The target was the head-tail connector protein from Pediococcus, possibly a single domain of it.

Target sequence: MKNIPDDIYKAMNEMLHDSVRIPIGVDDGLLNQYLKASSSYVLTYTGTADTVINDDRFIFLCVELASFLYENRTTQVKDIPAPLKMVMDQLALNGFNSVKQEV

Starting minibinder sequence: SPPLTLPQLPLKAFELDYRAGEAYKEGDLEALREILEEAEELAEEYEEVIENDPGYSKPYADLAKNLIDDAIKKVRELIRRVEEAQ

All complex structures and binding outcomes here were computed, not measured.

Trial 1 made the substitution Pro54→Trp in a binder loop. Judged against the starting design, the first incumbent, the variant's predicted hold on the target was looser. Neither proline nor tryptophan made steady contact with the target, so the contacts did not explain the drop.

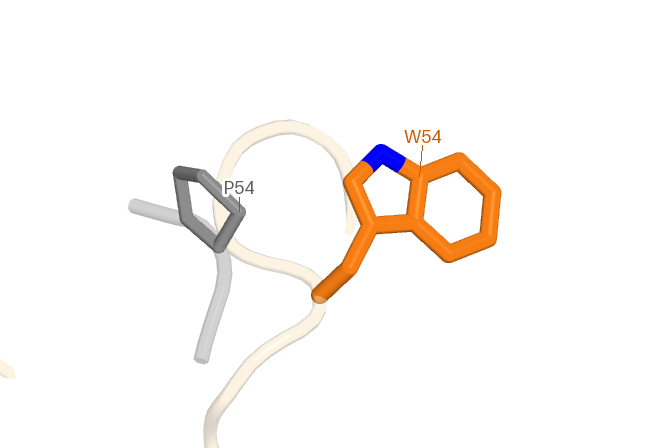
Pro54→Trp, with no target residue near enough to draw; close-ups show the old side chain in gray, the new in orange and target residues in blue. These views use one predicted model apiece and draw its polar contacts as dashes; only those that persist from model to model count as bonds in the text.

Trial 2 combined Tyr56→Ser, Ser57→Leu and Leu67→Phe. In predicted binding, the variant was severely impaired. In the incumbent, loop residues Tyr56 and Ser57 hydrogen-bonded to target Arg21 and Asp18 respectively, while Leu67 in helix 3 lay against target Asp56, Arg57 and Phe60. The variant could not be placed reliably on the target. Disruption of the loop's hydrogen bonds was a plausible cause, though no substitution was isolated.

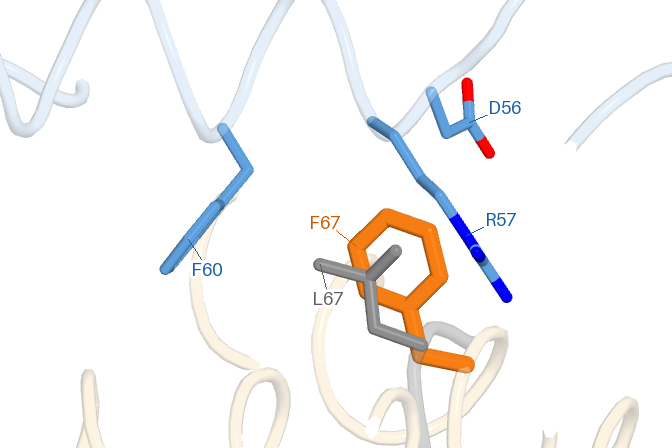
Leu67→Phe, shown with target Asp56, Arg57 and Phe60.

Trial 3 introduced Phe14→Tyr, Ser57→Asn and Lys74→Ile. The computed effect on binding, relative to the incumbent, was a large reduction. Phe14 in helix 1 had rested against target Arg57, Phe60 and Val87, Ser57 had bonded to target Asp18, and Lys74 in helix 3 had formed a salt bridge with target Glu102. No dependable complex emerged to show whether the added hydroxyl, the larger loop residue or the lost charge mattered most.

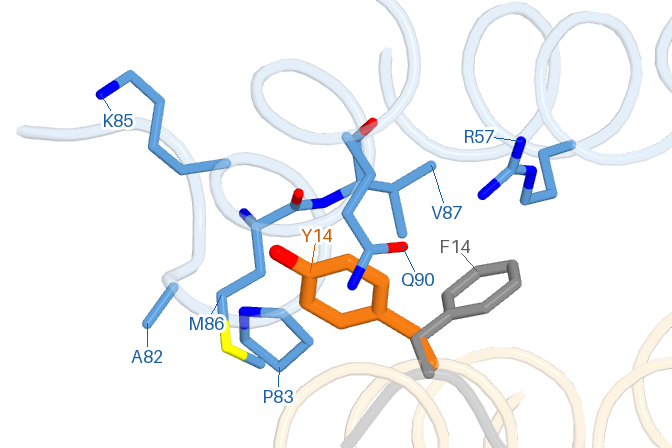
Phe14→Tyr laid onto the earlier design's pose, with target residues including Arg57, Met86, Val87 and Gln90.

Trial 4 tested Phe14→Leu, Tyr60→Asn and Lys74→Leu. Benchmarked against the incumbent, the variant ranked far lower for predicted binding. Leu14 kept the phenylalanine's partners, but Leu74 lost the salt bridge. In helix 3, Tyr60 had touched target Met15, Ser19 and Phe60 and hydrogen-bonded to target Glu64, whereas the shorter asparagine reached only Met15. The contacts thus pointed toward binder positions 60 and 74 without separating them.

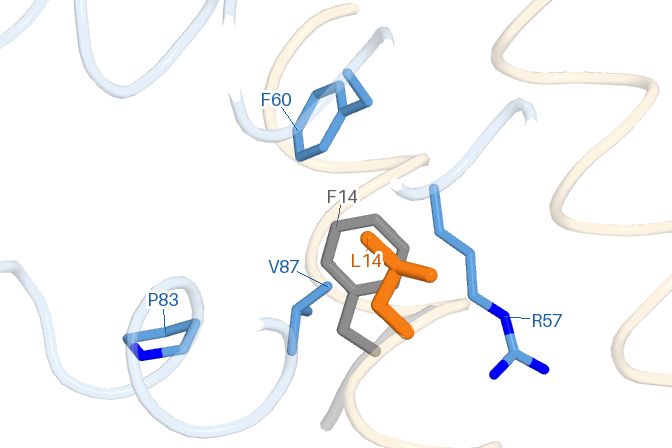
Phe14→Leu beside target Arg57, Phe60, Pro83 and Val87.

Trial 5 brought together Pro10→Asp, Leu11→Lys and Leu67→Ala. According to the model, these substitutions likely diminished binding. All three original residues had leaned on target Phe60, the first two from helix 1. The binder now sat differently, with Asp10 and Lys11 lacking steady partners and Ala67 just grazing target Ala37. Charged or very small side chains probably made a poorer cover for the target's aromatic ring.

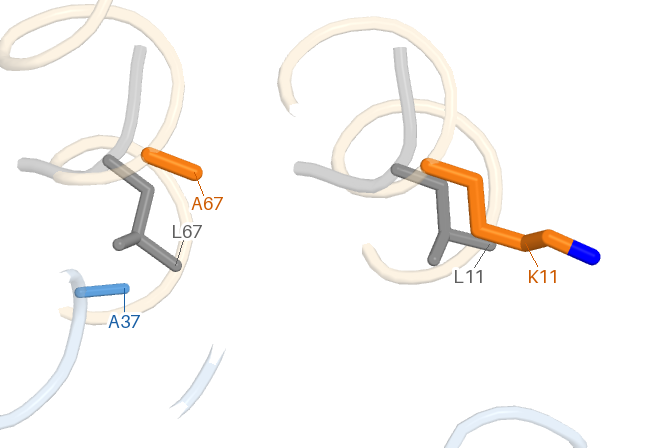
Leu67→Ala and Leu11→Lys, with the old binder laid onto the new pose and target Ala37 drawn.

In trial 6, Leu63→Gly was evaluated for its effect on binding, and the prediction was strongly unfavorable. From helix 3, the leucine had nestled among target Met15, Asp56, Ile59 and Phe60, and without it no credible binding arrangement was found. Glycine has no side chain to fill this largely hydrophobic site and also tends to destabilize helices, so either effect could have contributed.

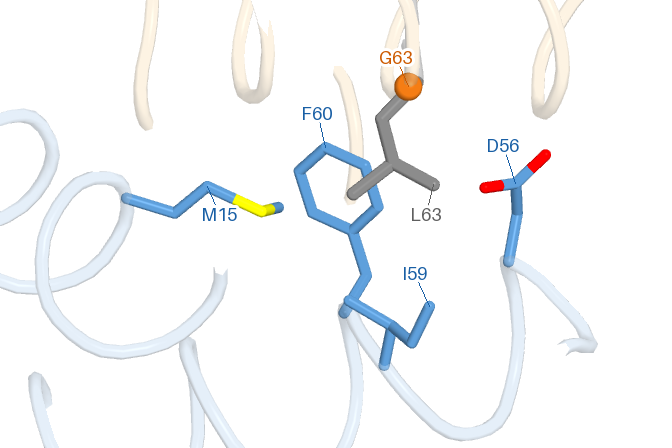
Leu63→Gly among target Met15, Asp56, Ile59 and Phe60.

Trial 7 made the single substitution Tyr60→Leu. Compared with the incumbent, the variant's modelled hold on the target was much looser. Its position on the target was too uncertain to assign contacts. Leucine is hydrophobic but lacks both the ring that had lain against target Met15 and Phe60 and the hydroxyl for bonding to target Glu64, which suggested that hydrophobicity alone was not enough here.

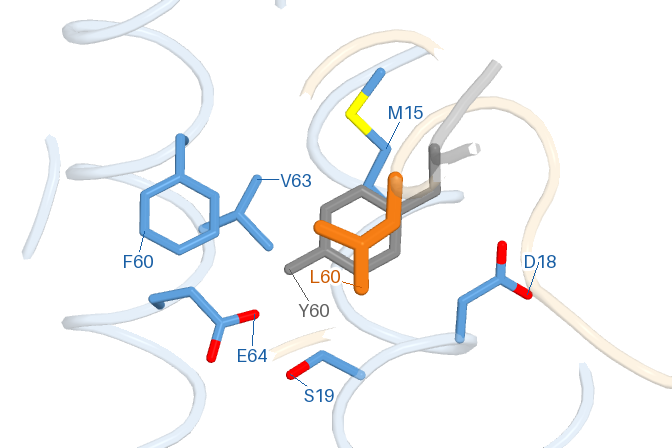
Tyr60→Leu laid onto the earlier design's pose, with target residues including Met15, Ser19, Phe60 and Glu64.

Trial 8 tested Ser57→Phe alone. Binding-wise, the variant was predicted to be greatly impaired. The serine had hydrogen-bonded to target Asp18 through both backbone and side chain, and the variant gave no trustworthy complex. A bulky ring without a hydroxyl probably could not preserve that close polar fit, a reading consistent with the earlier variants carrying leucine or asparagine here.

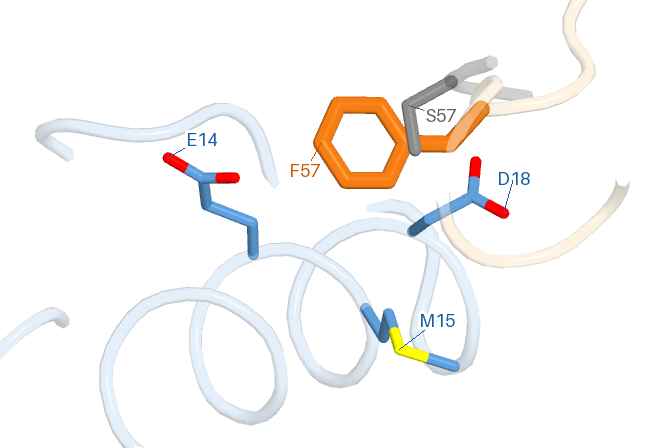
Ser57→Phe near target Glu14, Met15 and Asp18.

Trial 9 combined Asp17→Glu, Asp53→Phe and Tyr56→Gln. The expected effect on binding, judged against the incumbent, was a reduction. Glu17 in helix 1 gained a salt bridge with target Arg57. The loop, however, let go of target Arg21, losing the salt bridge from Asp53 and the packing and hydrogen bond from Tyr56. Binder Leu67 also slipped off target Arg57 and Phe60. These losses may have outweighed the new charge pair.

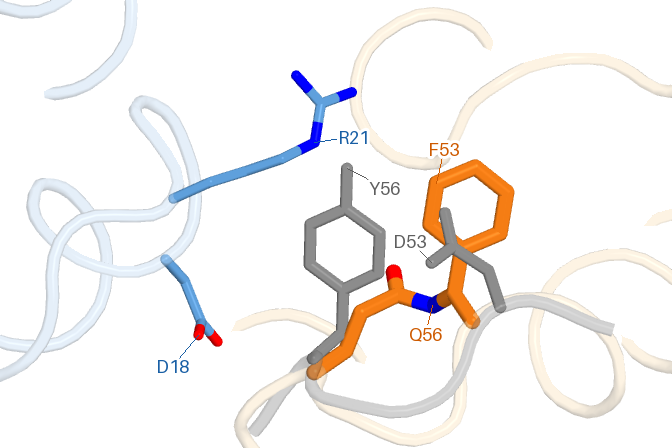
Tyr56→Gln and Asp53→Phe with target Asp18 and Arg21.

Trial 10 introduced Phe14→Ala, Asp17→Glu and Pro59→Ile. Set against the incumbent, the variant ranked higher for predicted binding, and all three substitutions were carried forward. Ala14 gave up the ring's packing but made a backbone hydrogen bond to target Gln90. Glu17 again paired with target Arg57, where the shorter aspartate had only brushed target Gln90. In helix 3, Ile59 settled against target Met15, which proline had scarcely reached. That hydrophobic contact could have helped, but the gain belonged to the set.

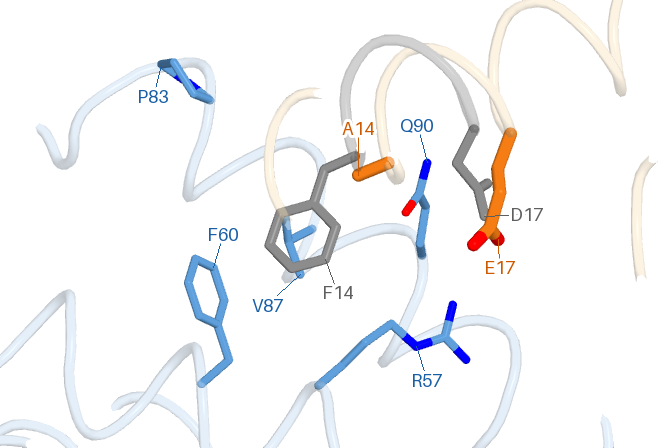
Phe14→Ala and Asp17→Glu with target Arg57, Phe60, Pro83, Val87 and Gln90.

Trial 11 applied Pro7→Arg, Glu17→Tyr and Tyr60→Arg to the new incumbent. By the model's account, they likely diminished binding sharply. Both arginines formed salt bridges with target Glu64, and Arg60 also paired with target Asp18. Yet Arg60 did not cover target Phe60, Tyr17 traded its predecessor's salt bridge for contact with target Gln90, and the binder loop lost target Arg21. The added charge pairs apparently could not make up for what was displaced.

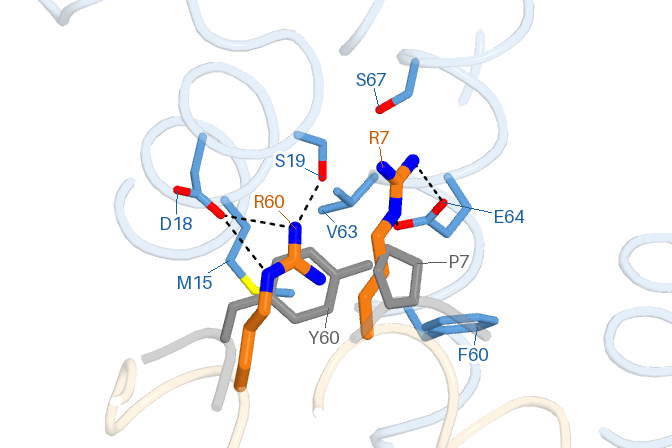
Tyr60→Arg and Pro7→Arg with target residues including Asp18, Ser19, Phe60 and Glu64.

In trial 12, Glu15→Ala, Leu78→Ala and Arg81→Glu were evaluated together, and the computed call on binding was neutral. Binder position 15 only skimmed target Met86 before and after, position 78 had no steady partner, and position 81 shifted from grazing target Gln101 to grazing target Lys100. These side chains seemed peripheral, and the incumbent was kept.

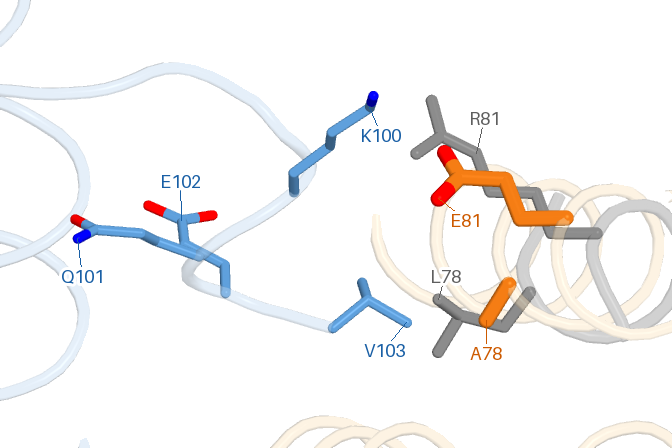
Arg81→Glu and Leu78→Ala with target Lys100, Gln101, Glu102 and Val103.

Trial 13 tested Pro7→Glu, Leu11→Glu and Asp69→Leu. Judged against the incumbent, the variant's predicted hold was far looser. In helix 1, Pro7 had sat against target Glu64 and Leu11 against target Phe60 and Pro83, while Asp69 in helix 3 had no steady contact. The variant had no reliable placement, but one acid beside a target glutamate and another on a nonpolar patch were both plausible liabilities.

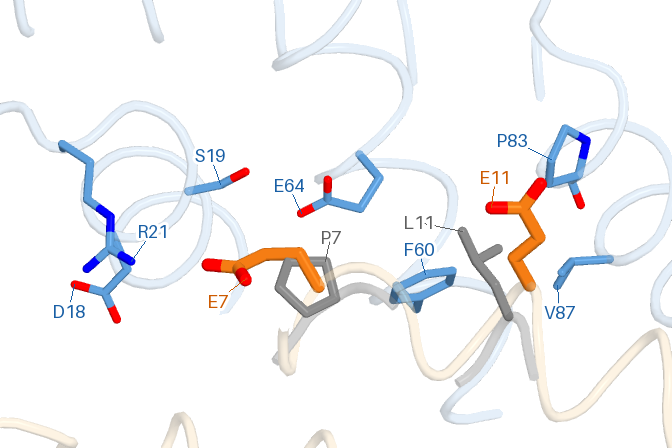
Pro7→Glu and Leu11→Glu laid onto the earlier design's pose, with target residues including Phe60, Glu64 and Pro83.

Trial 14 made the single substitution Pro10→Val. In modelled binding, the variant was improved, and it became the incumbent. Valine lay against target Phe60 as proline had. Binder Pro7 now joined it on that ring, and Tyr56 regained a hydrogen bond to target Arg21 that had lapsed in trial 10, although Glu17 lost its salt bridge. Valine keeps the site nonpolar while restoring a backbone amide hydrogen, which may have let helix 1 seat better.

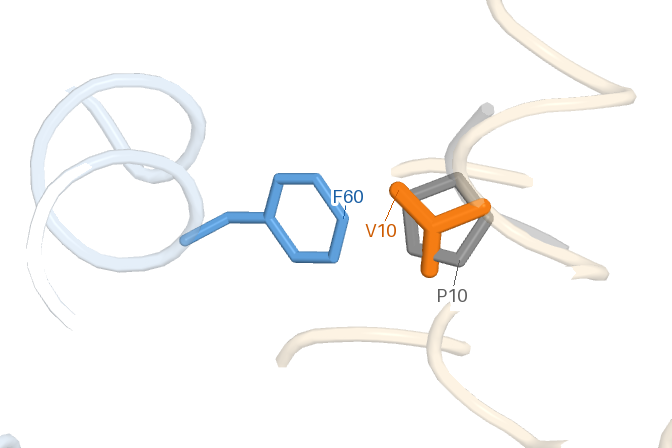
Pro10→Val beside target Phe60.

Trial 15 tested Tyr60→Phe. The predicted effect on binding, relative to the incumbent, was a large reduction. The new ring touched target Met15, Asp18 and Ser19, but no longer met target Phe60 or bonded to target Glu64. Only a hydroxyl had been removed, making this the clearest sign that the tyrosine's hydrogen bond mattered, perhaps partly by positioning the ring.

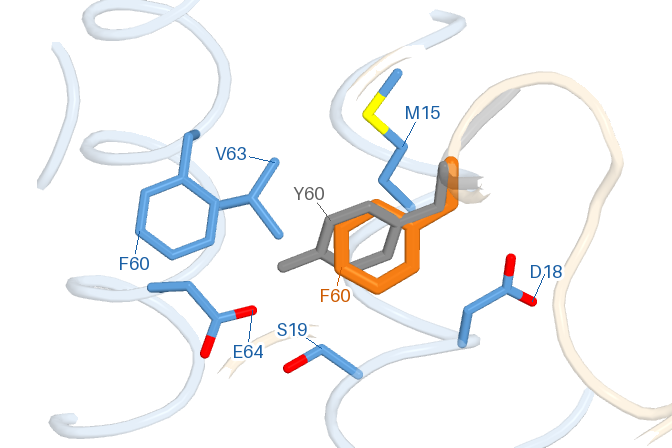
Binder Tyr60→Phe with target Met15, Asp18, Ser19, Phe60, Val63 and Glu64.

Trial 16 combined Pro7→Thr, Tyr18→Asp and Asp53→Tyr. Benchmarked against the incumbent, the variant ranked much lower for computed binding. Pro7 had contacted target Phe60 and Glu64, Tyr18 in helix 1 had rested on target Met86, and Asp53 had paired with target Arg21. No convincing complex was obtained, leaving the cause open, though removal of that loop charge had also accompanied the decline in trial 9.

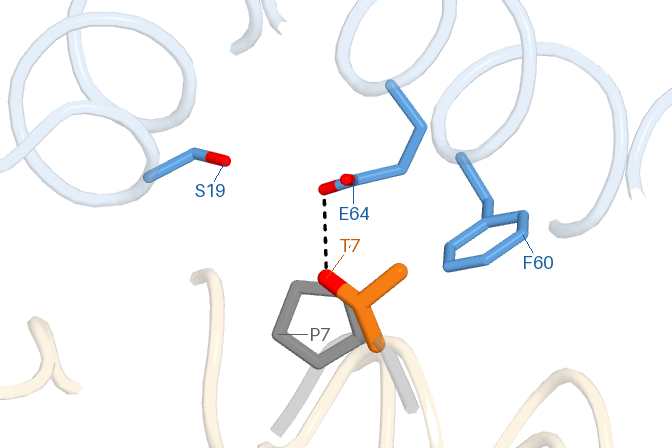
Pro7→Thr with target Ser19, Phe60 and Glu64.

Trial 17 made the substitution Glu51→Lys in helix 2. From what the model said, it likely had little or no effect on binding. Neither side chain engaged the target steadily, which probably explained why a charge reversal was tolerated. The incumbent stayed.

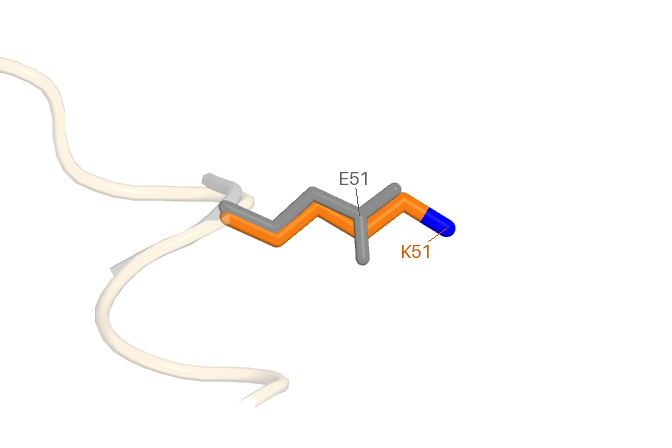
Glu51→Lys, with no target residue close enough to draw.

In trial 18, Pro7→Tyr, Tyr56→Trp and Ile59→Leu were assessed for their effect on binding, and the prediction was strongly unfavorable. Tyr7 kept proline's partners and added target Leu84, while Leu59 kept target Ala11 and Met15 and added target Glu14. Trp56, however, lost target Arg21 and merely brushed target Asp18. Losing the arginine was a possible cause, but the extra bulk at binder position 7 could not be excluded.

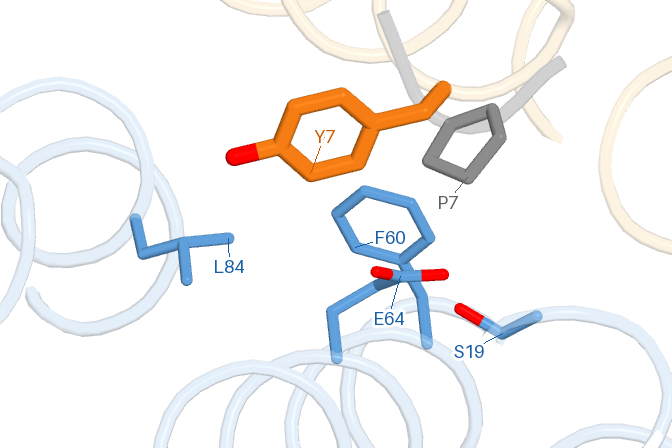
Pro7→Tyr with target Ser19, Phe60, Glu64 and Leu84.

Trial 19 introduced Tyr18→Asn, Ala61→Val and Ala64→His. Compared with the incumbent, the variant's predicted hold was firmer, and all three substitutions were kept. Asn18 exchanged packing against target Met86 for a hydrogen bond to target Gln90. In helix 3, His64 reached target Phe60, which alanine had not, while Val61 made no steady contact. Binder Tyr60 left that ring and gained target Asp18 and Ser19, retaining its bond to target Glu64. The amide pairing and the new ring contact may each have helped, but neither was tested alone.

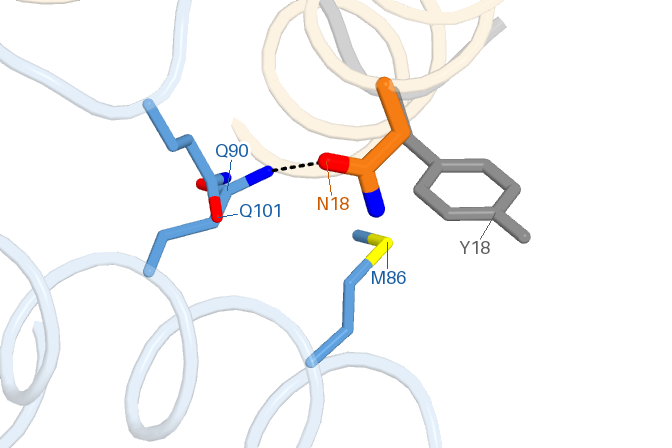
Tyr18→Asn with target Met86, Gln90 and Gln101.

The trial 19 variant was the best design overall, with a confidently modelled interface and predicted binding far above that of the start. It carried Pro10→Val, Phe14→Ala, Asp17→Glu, Tyr18→Asn, Pro59→Ile, Ala61→Val and Ala64→His.

Final sequence: SPPLTLPQLVLKAAELENRAGEAYKEGDLEALREILEEAEELAEEYEEVIENDPGYSKIYVDLHKNLIDDAIKKVRELIRRVEEAQ

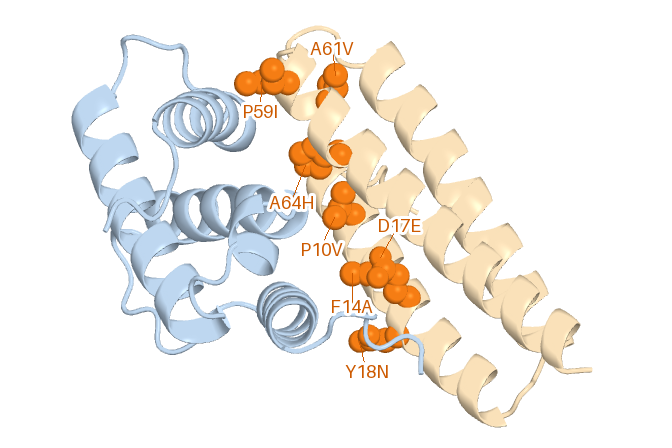
The whole final complex, with the target in pale blue, the binder in pale orange and side chains that differ from the start as orange spheres.

The predictions favored a binder that covered target Phe60 and Met15 with mostly nonpolar side chains: Pro7, Val10 and Leu11 from helix 1, and Ile59, Leu63 and Leu67 from helix 3, joined by the ring of His64. Single substitutions supported valine over proline at position 10 and leucine over glycine at 63. They also supported tyrosine at 60, with its hydroxyl available to target Glu64, and a small hydrogen-bonding serine at 57 for target Asp18.

Evidence from combined substitutions, and therefore less certain, favored an acid at binder position 53 and tyrosine at 56 to hold target Arg21, with alanine at 14 and asparagine at 18 facing target Gln90. The predictions argued against charges at binder positions 7, 10 and 11, larger residues at 57, stripping the side chain from 63, and replacing Tyr60, even with phenylalanine or with an arginine that formed new salt bridges.